Nanobody variants against an Acinetobacter four-helix bundle copper-binding protein

The target is a four-helix bundle copper-binding protein from Acinetobacter.

Target sequence: MNQLPHLSSVQQSSLSIQACLECIVACQRCADACLHEEHVQMMRTCIQRCLDCVETCKLCVAFEVRNSELHHLAMDLCAKACELCAEECGQHEDEHCQNCARACRACAEACQIEG

Starting nanobody, numbered sequentially along the chain: QVQLVESGGGLVQPGGSLRLSCAASGFNFDYYSMNWVRQPPGKGLEWVSGIGLTGLLTTYADSVEGRFTIIRDNDKKMVYLQMTSLKTEDTAVYYCAKDNEGIGGRDFKDRPFESEGQGTQVTVSS

Folding the sequences together gives this model.
């Protein structure tokens, strides 16, 4: 079978890498959107958990790509951070929070399945 | 109000190719995963493929993996389904669907999907 070049090499990455990259985007967007809300004080925990999620997802991608011996620990940490973020953001009706919660649930699941 | 307009279907021979398009409006497109679902003649809805909010996360039903490619363009608010190596079993009405649950896990085909558009007919026959 003669395959044409794919649009993005990231689309051929593992499910966990793809989910982590999606989650980074959603969480950064959500944290920024929360800072511009009139009721930002109600969003403190959501912002903190989104930022934690970003860092752990970045760690997961880095360790998986390098086949680090620490990769499984990073996936466990990332899954927990994403679960906490999804729990918090899911309680807020704001669309960016709901978007972040969905991406975090998907990421947590991918990290647990691939781990 | 949510609107999803599918197009690009047609009559094609086995082994042929088609590209389906879905134009989205009335919601914050960038915030939602999108799916293609299909309804074969006399059957219920069947999940085909899903794509994450940035286009980086893609998933496919086993029956179409390797033959179909889902793509999205957030600037144009479009979803596409590039279909190749079409089989008679691919004959169906194809619908684009907004995913309120998100992509992840293995049970996409068992979730209820809302069909907002009229769909586009794909007929694969010799």
């Amino acid at each position: 079978m003669n395959q044409l070049p794919h649009l993005s090499s990231v689309q051929q990455s593992s499910l966990s890498i793809q989910a982590c990259l999606e989650c980074i985007v959603a969480c950064q967007r959500c944290a920024d959107a929360c800072l511009h809300e009139e009721h930002v004080q109600m969003m403190r925990t959501c912002i903190q958990r989104c930022l934690d999620c970003v860092e752990t997802c970045k760690l997961c991608v880095a360790f998986e790509v390098r086949n680090s011996e620490l990769h499984h620990l990073a996936m466990d940490l990332c899954a927990k951070a994403c679960e906490l973020c999804a729990e918090e953001c899911g309680q807020h009706e704001d669309e960016h929070c709901q978007n972040c919660a969905r991406a975090c649930r998907a990421c947590a699941e991918a990290c647990q399945i691939e781990g | 109000q949510v609107q999803l307009v599918e197009s690009g279907g047609g009559l094609v021979q086995p082994g042929g190719s088609l590209r389906l398009s879905c134009a989205a409006s009335g919601f914050n497109f960038d915030y939602y995963s999108m799916n293609w679902v299909r309804q074969p003649p006399g059957k219920g809805l069947e999940w085909v493929s899903g794509i994450g909010l940035t286009g980086l996360l893609t998933t496919y039903a086993d029956s179409v993996e390797g033959r179909f490619t889902i793509i999205r363009d957030n600037d144009k608010k479009m979803v596409y389904l590039q279909m190749t190596s079409l089989k008679t079993e691919d004959t169906a009405v194809y619908y684009c669907a907004k995913d309120n649950e998100g992509i992840g896990g293995r049970d996409f085909k068992d979730r209820p999907f809302e069909s907002e558009g009229q769909g586009t007919q794909v007929t694969v026959s010799s």

All structures described here, and all gains, losses and ties in binding, are computed rather than measured.

Predicted binding worsens with L53K/G104D. Beforehand, binder Leu53 makes a backbone hydrogen bond with target Glu22, and binder Gly104 just grazes target Ala106 and Glu109. The mutant cannot be placed reliably on the target. An aspartate near Glu109 may be repelled, but the effects of the two swaps cannot be separated.

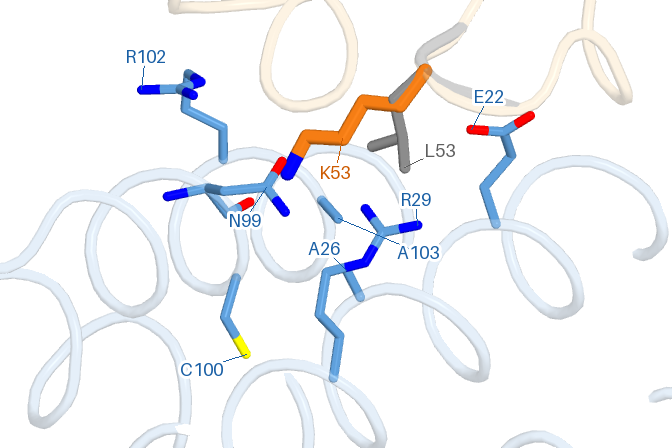
L53K overlaid on the earlier pose near target Glu22, Arg29 and Asn99, with the old side chain gray, the new one orange and target residues blue. Each close-up shows one of several predicted models, with close polar atoms joined by dashes; the discussion ignores those that don't recur across predictions.

The L56M/L57Q mutant is predicted to bind about as well as the working design, which remains the starting sequence. Binder Met56 lies against target Val10, Leu21 and Glu22, and binder Gln57 against target Gln18 and Glu22, just as the leucines do. Both keep their backbone hydrogen bonds with Glu22, so these flexible side chains appear to cover the same surface without adding anything.

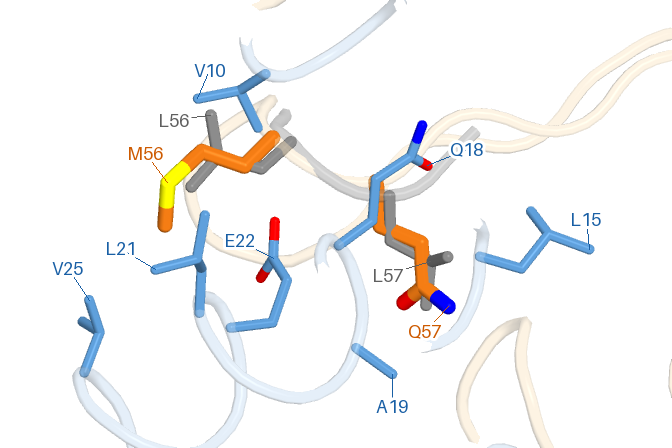
L56M/L57Q beside target Val10, Gln18, Leu21 and Glu22.

With Y31Q, the binder is expected to bind less tightly. Binder Tyr31 rests against target Arg29, Glu95, His96 and Asn99 and makes a backbone hydrogen bond with target Arg102. No dependable pose emerges for the mutant, but glutamine plausibly lacks the broad, flat surface needed to span this patch.

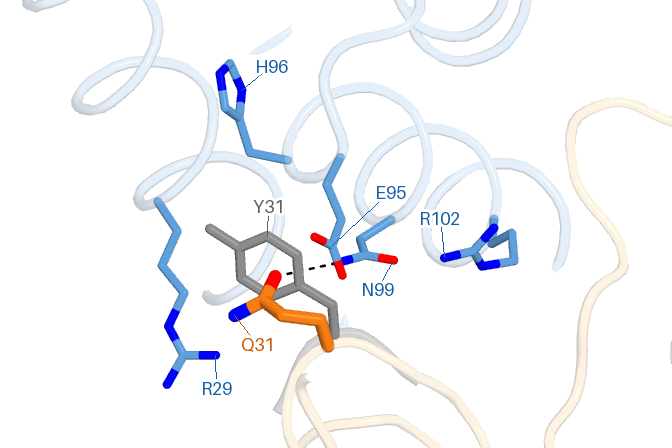
Y31Q among target Arg29, Glu95, His96, Asn99 and Arg102.

The computed effect of E101R on binding is negative. Binder Glu101 lies at the edge of contact with target Arg102, and the mutant's placement is uncertain. Reversing the charge may turn a loose attraction into repulsion, since charges interact even without close packing.

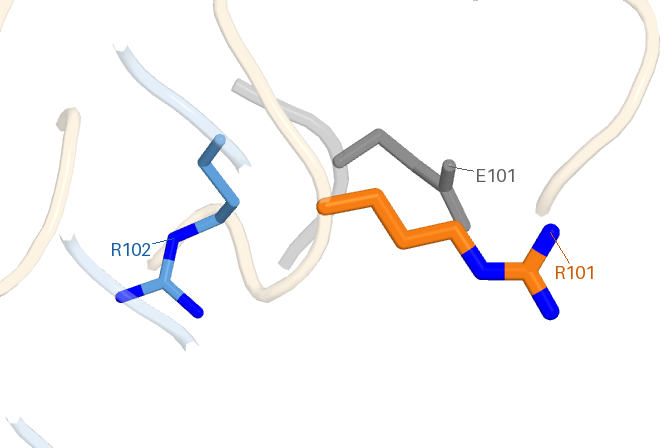
E101R near target Arg102.

Modelled binding worsens with Y31L. The mutant has no well-defined pose, so it is unclear whether leucine keeps any of the tyrosine's contacts with target Arg29, Glu95, His96 and Asn99. Both a polar and an aliphatic replacement fall short, which suggests that the size or aromatic character of binder Tyr31 matters.

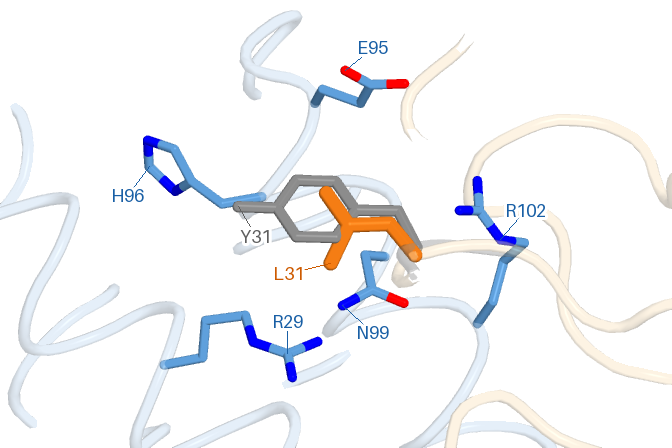
Y31L overlaid on the earlier pose, with target Arg29, Glu95, His96 and Asn99.

The L56T/L57I mutant is a weaker predicted binder than the working design. The two binder leucines together cover target Val10, Gln18, Leu21 and Glu22, while the mutant's contacts cannot be assigned with confidence. Threonine and isoleucine both branch next to the backbone and may fit this surface poorly, though either swap could be responsible.

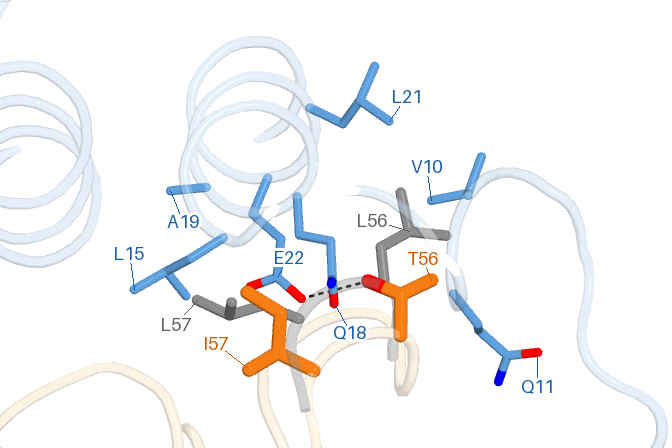
L56T/L57I beside target Val10, Gln18, Leu21 and Glu22.

With G105I, the binder is expected to bind much more tightly. Binder Gly105 only brushes target Glu109, whereas isoleucine sits against target Ala106, Glu109, Ala110 and Ile113 and makes a backbone hydrogen bond with Glu109. Binder Arg106 gains its own backbone bond with Glu109 and contact with Ile113, and binder Leu57 now reaches target Ala19. The small alanines at target positions 106 and 110 probably leave a hydrophobic hollow that isoleucine can fill and glycine cannot. This mutant becomes the working design.

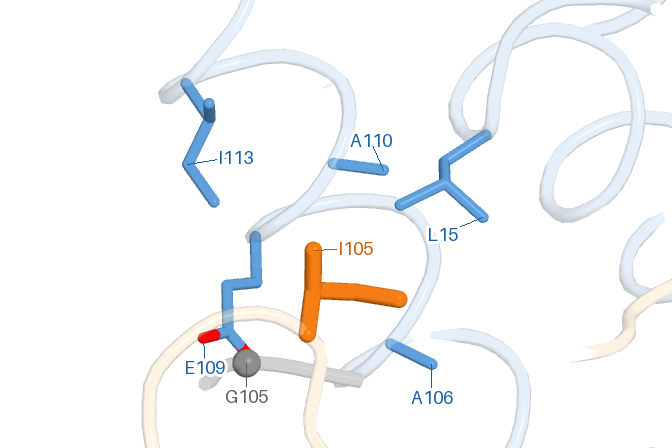
G105I with target Ala106, Glu109, Ala110 and Ile113.

Against the working design, L53S has a positive computed effect on binding. Binder Leu53 leans on target Glu22. Serine gives up that packing, keeps the backbone hydrogen bond, and adds side-chain hydrogen bonds to target Glu22 and Asn99. A small hydroxyl group seems better matched to these polar neighbours than a hydrocarbon is. Nearby, binder Thr58 gains a hydrogen bond to target Gln18, while binder Gly55 loses its backbone bond with Glu22. The swap is carried forward.

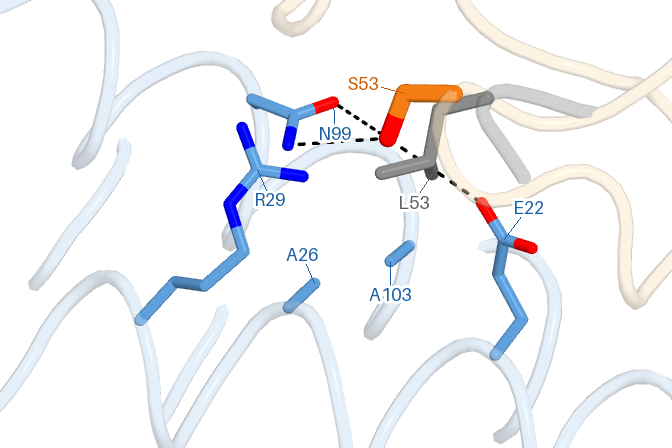
L53S with target Glu22, Ala26, Arg29 and Asn99.

Predicted binding worsens sharply with L57H/E101D. The contacts of the swapped residues do not explain this: binder His57 still meets target Gln18, Ala19 and Glu22, and binder Asp101 remains marginally in touch with target Arg102 and Arg105. Elsewhere, binder Tyr32 loses its packing against target Arg102, and binder Ile105 loses both its contact with target Ala110 and its backbone bond with target Glu109. One or both swaps may shift how the binder is seated.

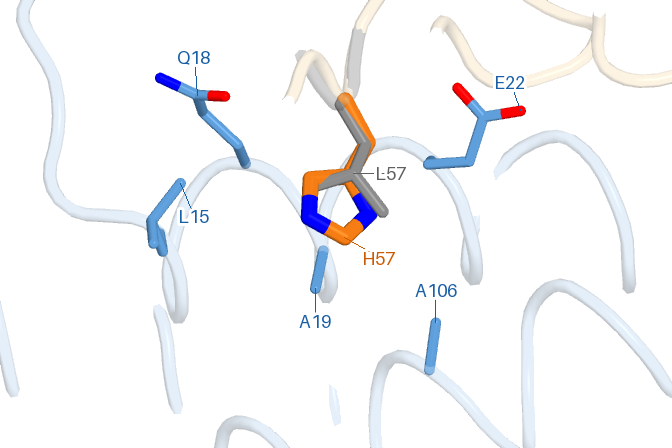
L57H beside target Gln18, Ala19 and Glu22.

The S53Q mutant is modelled as a weaker binder than the working design. Glutamine keeps the hydrogen bond to target Asn99 and the backbone bond with target Glu22, but trades serine's side-chain bond to Glu22 for packing. Binder Leu56 and Leu57 both lose their backbone bonds with Glu22, and Leu56 no longer rests against it. The longer side chain probably crowds the loop that surrounds this glutamate, so polarity alone appears insufficient.

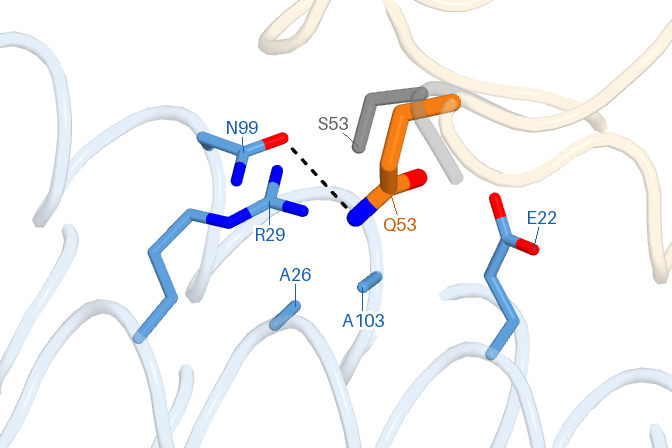
S53Q with target Glu22, Ala26, Arg29 and Asn99.

With D30I/T54A, tighter binding is expected. Binder Ile30 makes the same backbone hydrogen bond with target Arg29 as the aspartate does. Binder Ala54 loses threonine's side-chain bond and packing with target Glu22, but keeps the backbone bond and the contact with target Val25, and binder Gly55 regains its backbone bond with Glu22. The smaller residue may let the loop settle around the glutamate, although neither swap is tested alone. Both enter the working design.

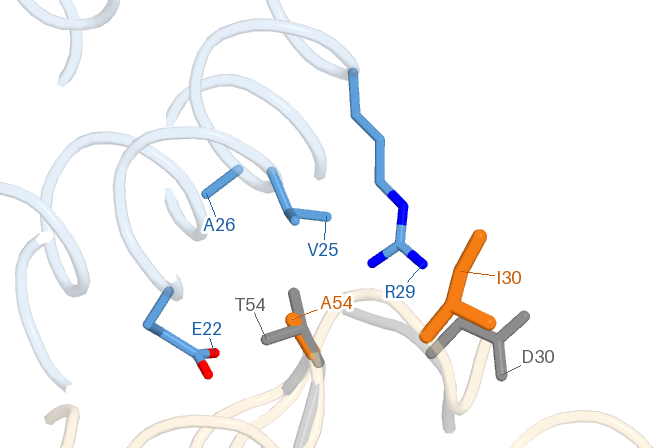
D30I/T54A with target Glu22, Val25, Ala26 and Arg29.

The computed effect of L56D/G102V on binding is strongly negative. In the working design, binder Leu56 covers target Val10, Leu21 and Glu22, and binder Gly102 scarcely reaches target Arg102. The mutant yields no trustworthy arrangement of the complex. Aspartate would put a charge against hydrophobic residues and next to another acid, a likely penalty, but valine may also strain a loop that relies on glycine's flexibility.

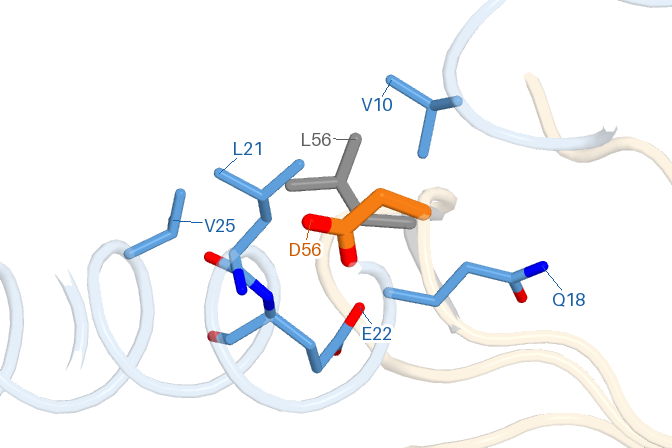
L56D overlaid on the earlier pose, with target Val10, Leu21 and Glu22.

Binding is predicted to worsen with G102R. The glycine's slight contact with target Arg102 disappears, and the new binder arginine finds no consistent partner. Binder Tyr32 also loses its packing against target Arg102, as binder Arg106 does against target Ile113. A bulky, positive side chain may be hard to accommodate near the target's own arginines.

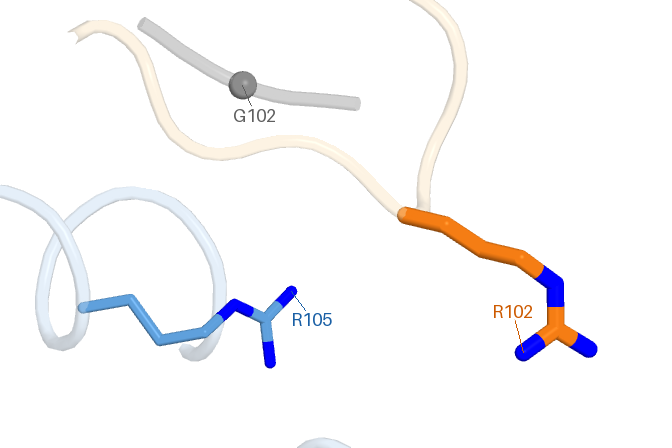
G102R near target Arg105, with the earlier binder overlaid on the new pose.

The A54I/L56N mutant is a weaker binder than the working design in the prediction. Binder Ile54 keeps the contact with target Val25 and adds packing against target Glu22 and Ala26, while binder Asn56 touches the same residues as leucine. However, binder Ser53 loses its side-chain hydrogen bond to Glu22. Extra bulk at position 54, a polar amide against target Val10 and Leu21, or both may outweigh the added contact.

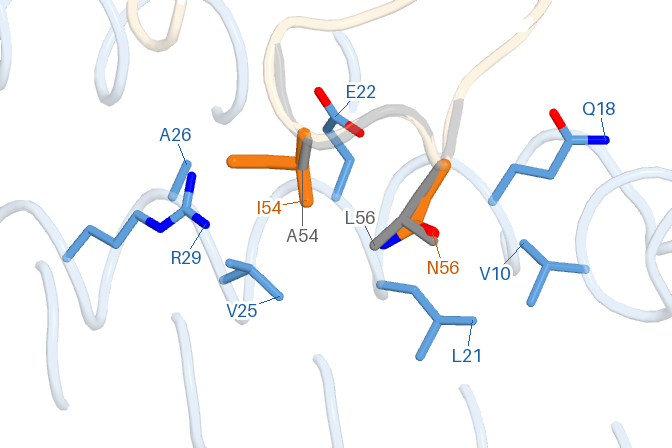
A54I/L56N with target Val10, Leu21, Glu22, Val25 and Ala26.

With Y32D, the binder is expected to bind less tightly. Binder Tyr32 hydrogen bonds to target Glu95 and lies against both Glu95 and target Arg102. Aspartate exchanges these contacts for a salt bridge with Arg102. The ion pair apparently does not repay the loss of the ring and its hydroxyl, and the nearby Glu95 may disfavor another negative charge.

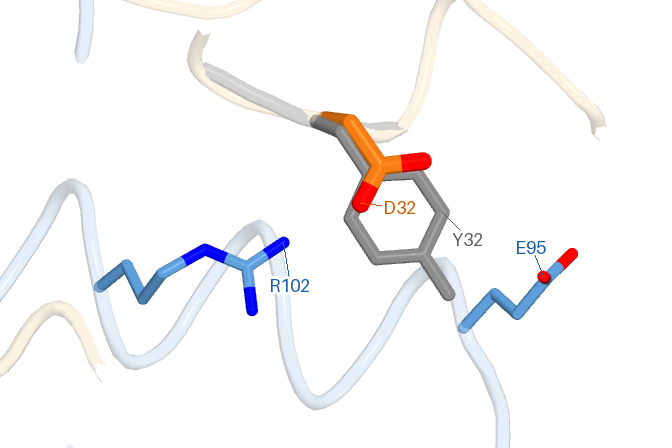
Y32D with target Glu95 and Arg102.

The best design overall is D30I/L53S/T54A/G105I, which is predicted to bind far better than the start and has a confidently modelled interface.

Final sequence: QVQLVESGGGLVQPGGSLRLSCAASGFNFIYYSMNWVRQPPGKGLEWVSGIGSAGLLTTYADSVEGRFTIIRDNDKKMVYLQMTSLKTEDTAVYYCAKDNEGIGIRDFKDRPFESEGQGTQVTVSS

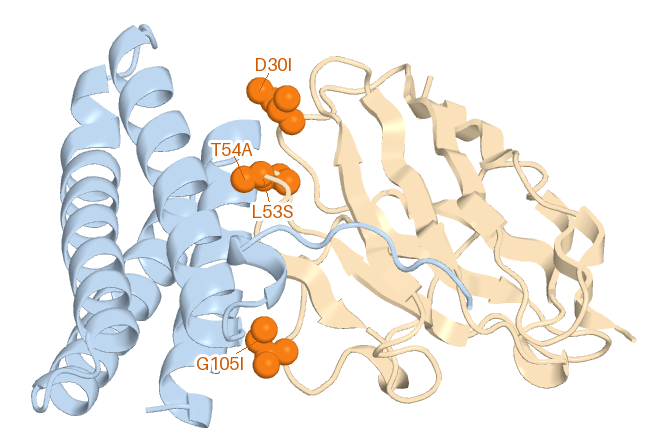
The whole final complex, with the target pale blue, the binder pale orange and the side chains that differ from the start as orange spheres.

The predictions favor a binder that fills the patch formed by target Ala106, Glu109, Ala110 and Ile113 with a hydrophobic side chain; isoleucine at binder position 105 gives the largest computed gain. They also favor a loop at binder positions 53 to 57 that surrounds target Glu22 with backbone hydrogen bonds. This loop does best with a small hydrogen-bonding serine at 53, alanine at 54 (assessed only together with Ile30), and leucines at 56 and 57 over target Val10, Leu21, Gln18 and Ala19, although the Met56/Gln57 pair is tolerated. Binder Tyr31 and Tyr32 supply the aromatic surface preferred around target Glu95, His96, Asn99 and Arg102.

The predictions argue against replacing either tyrosine with a smaller, nonaromatic residue, lengthening the side chain at binder position 53, or placing arginine at binder positions 101 or 102. Short polar or acidic residues at binder position 56 also look unfavorable, as does L57H/E101D, though that evidence comes only from paired swaps.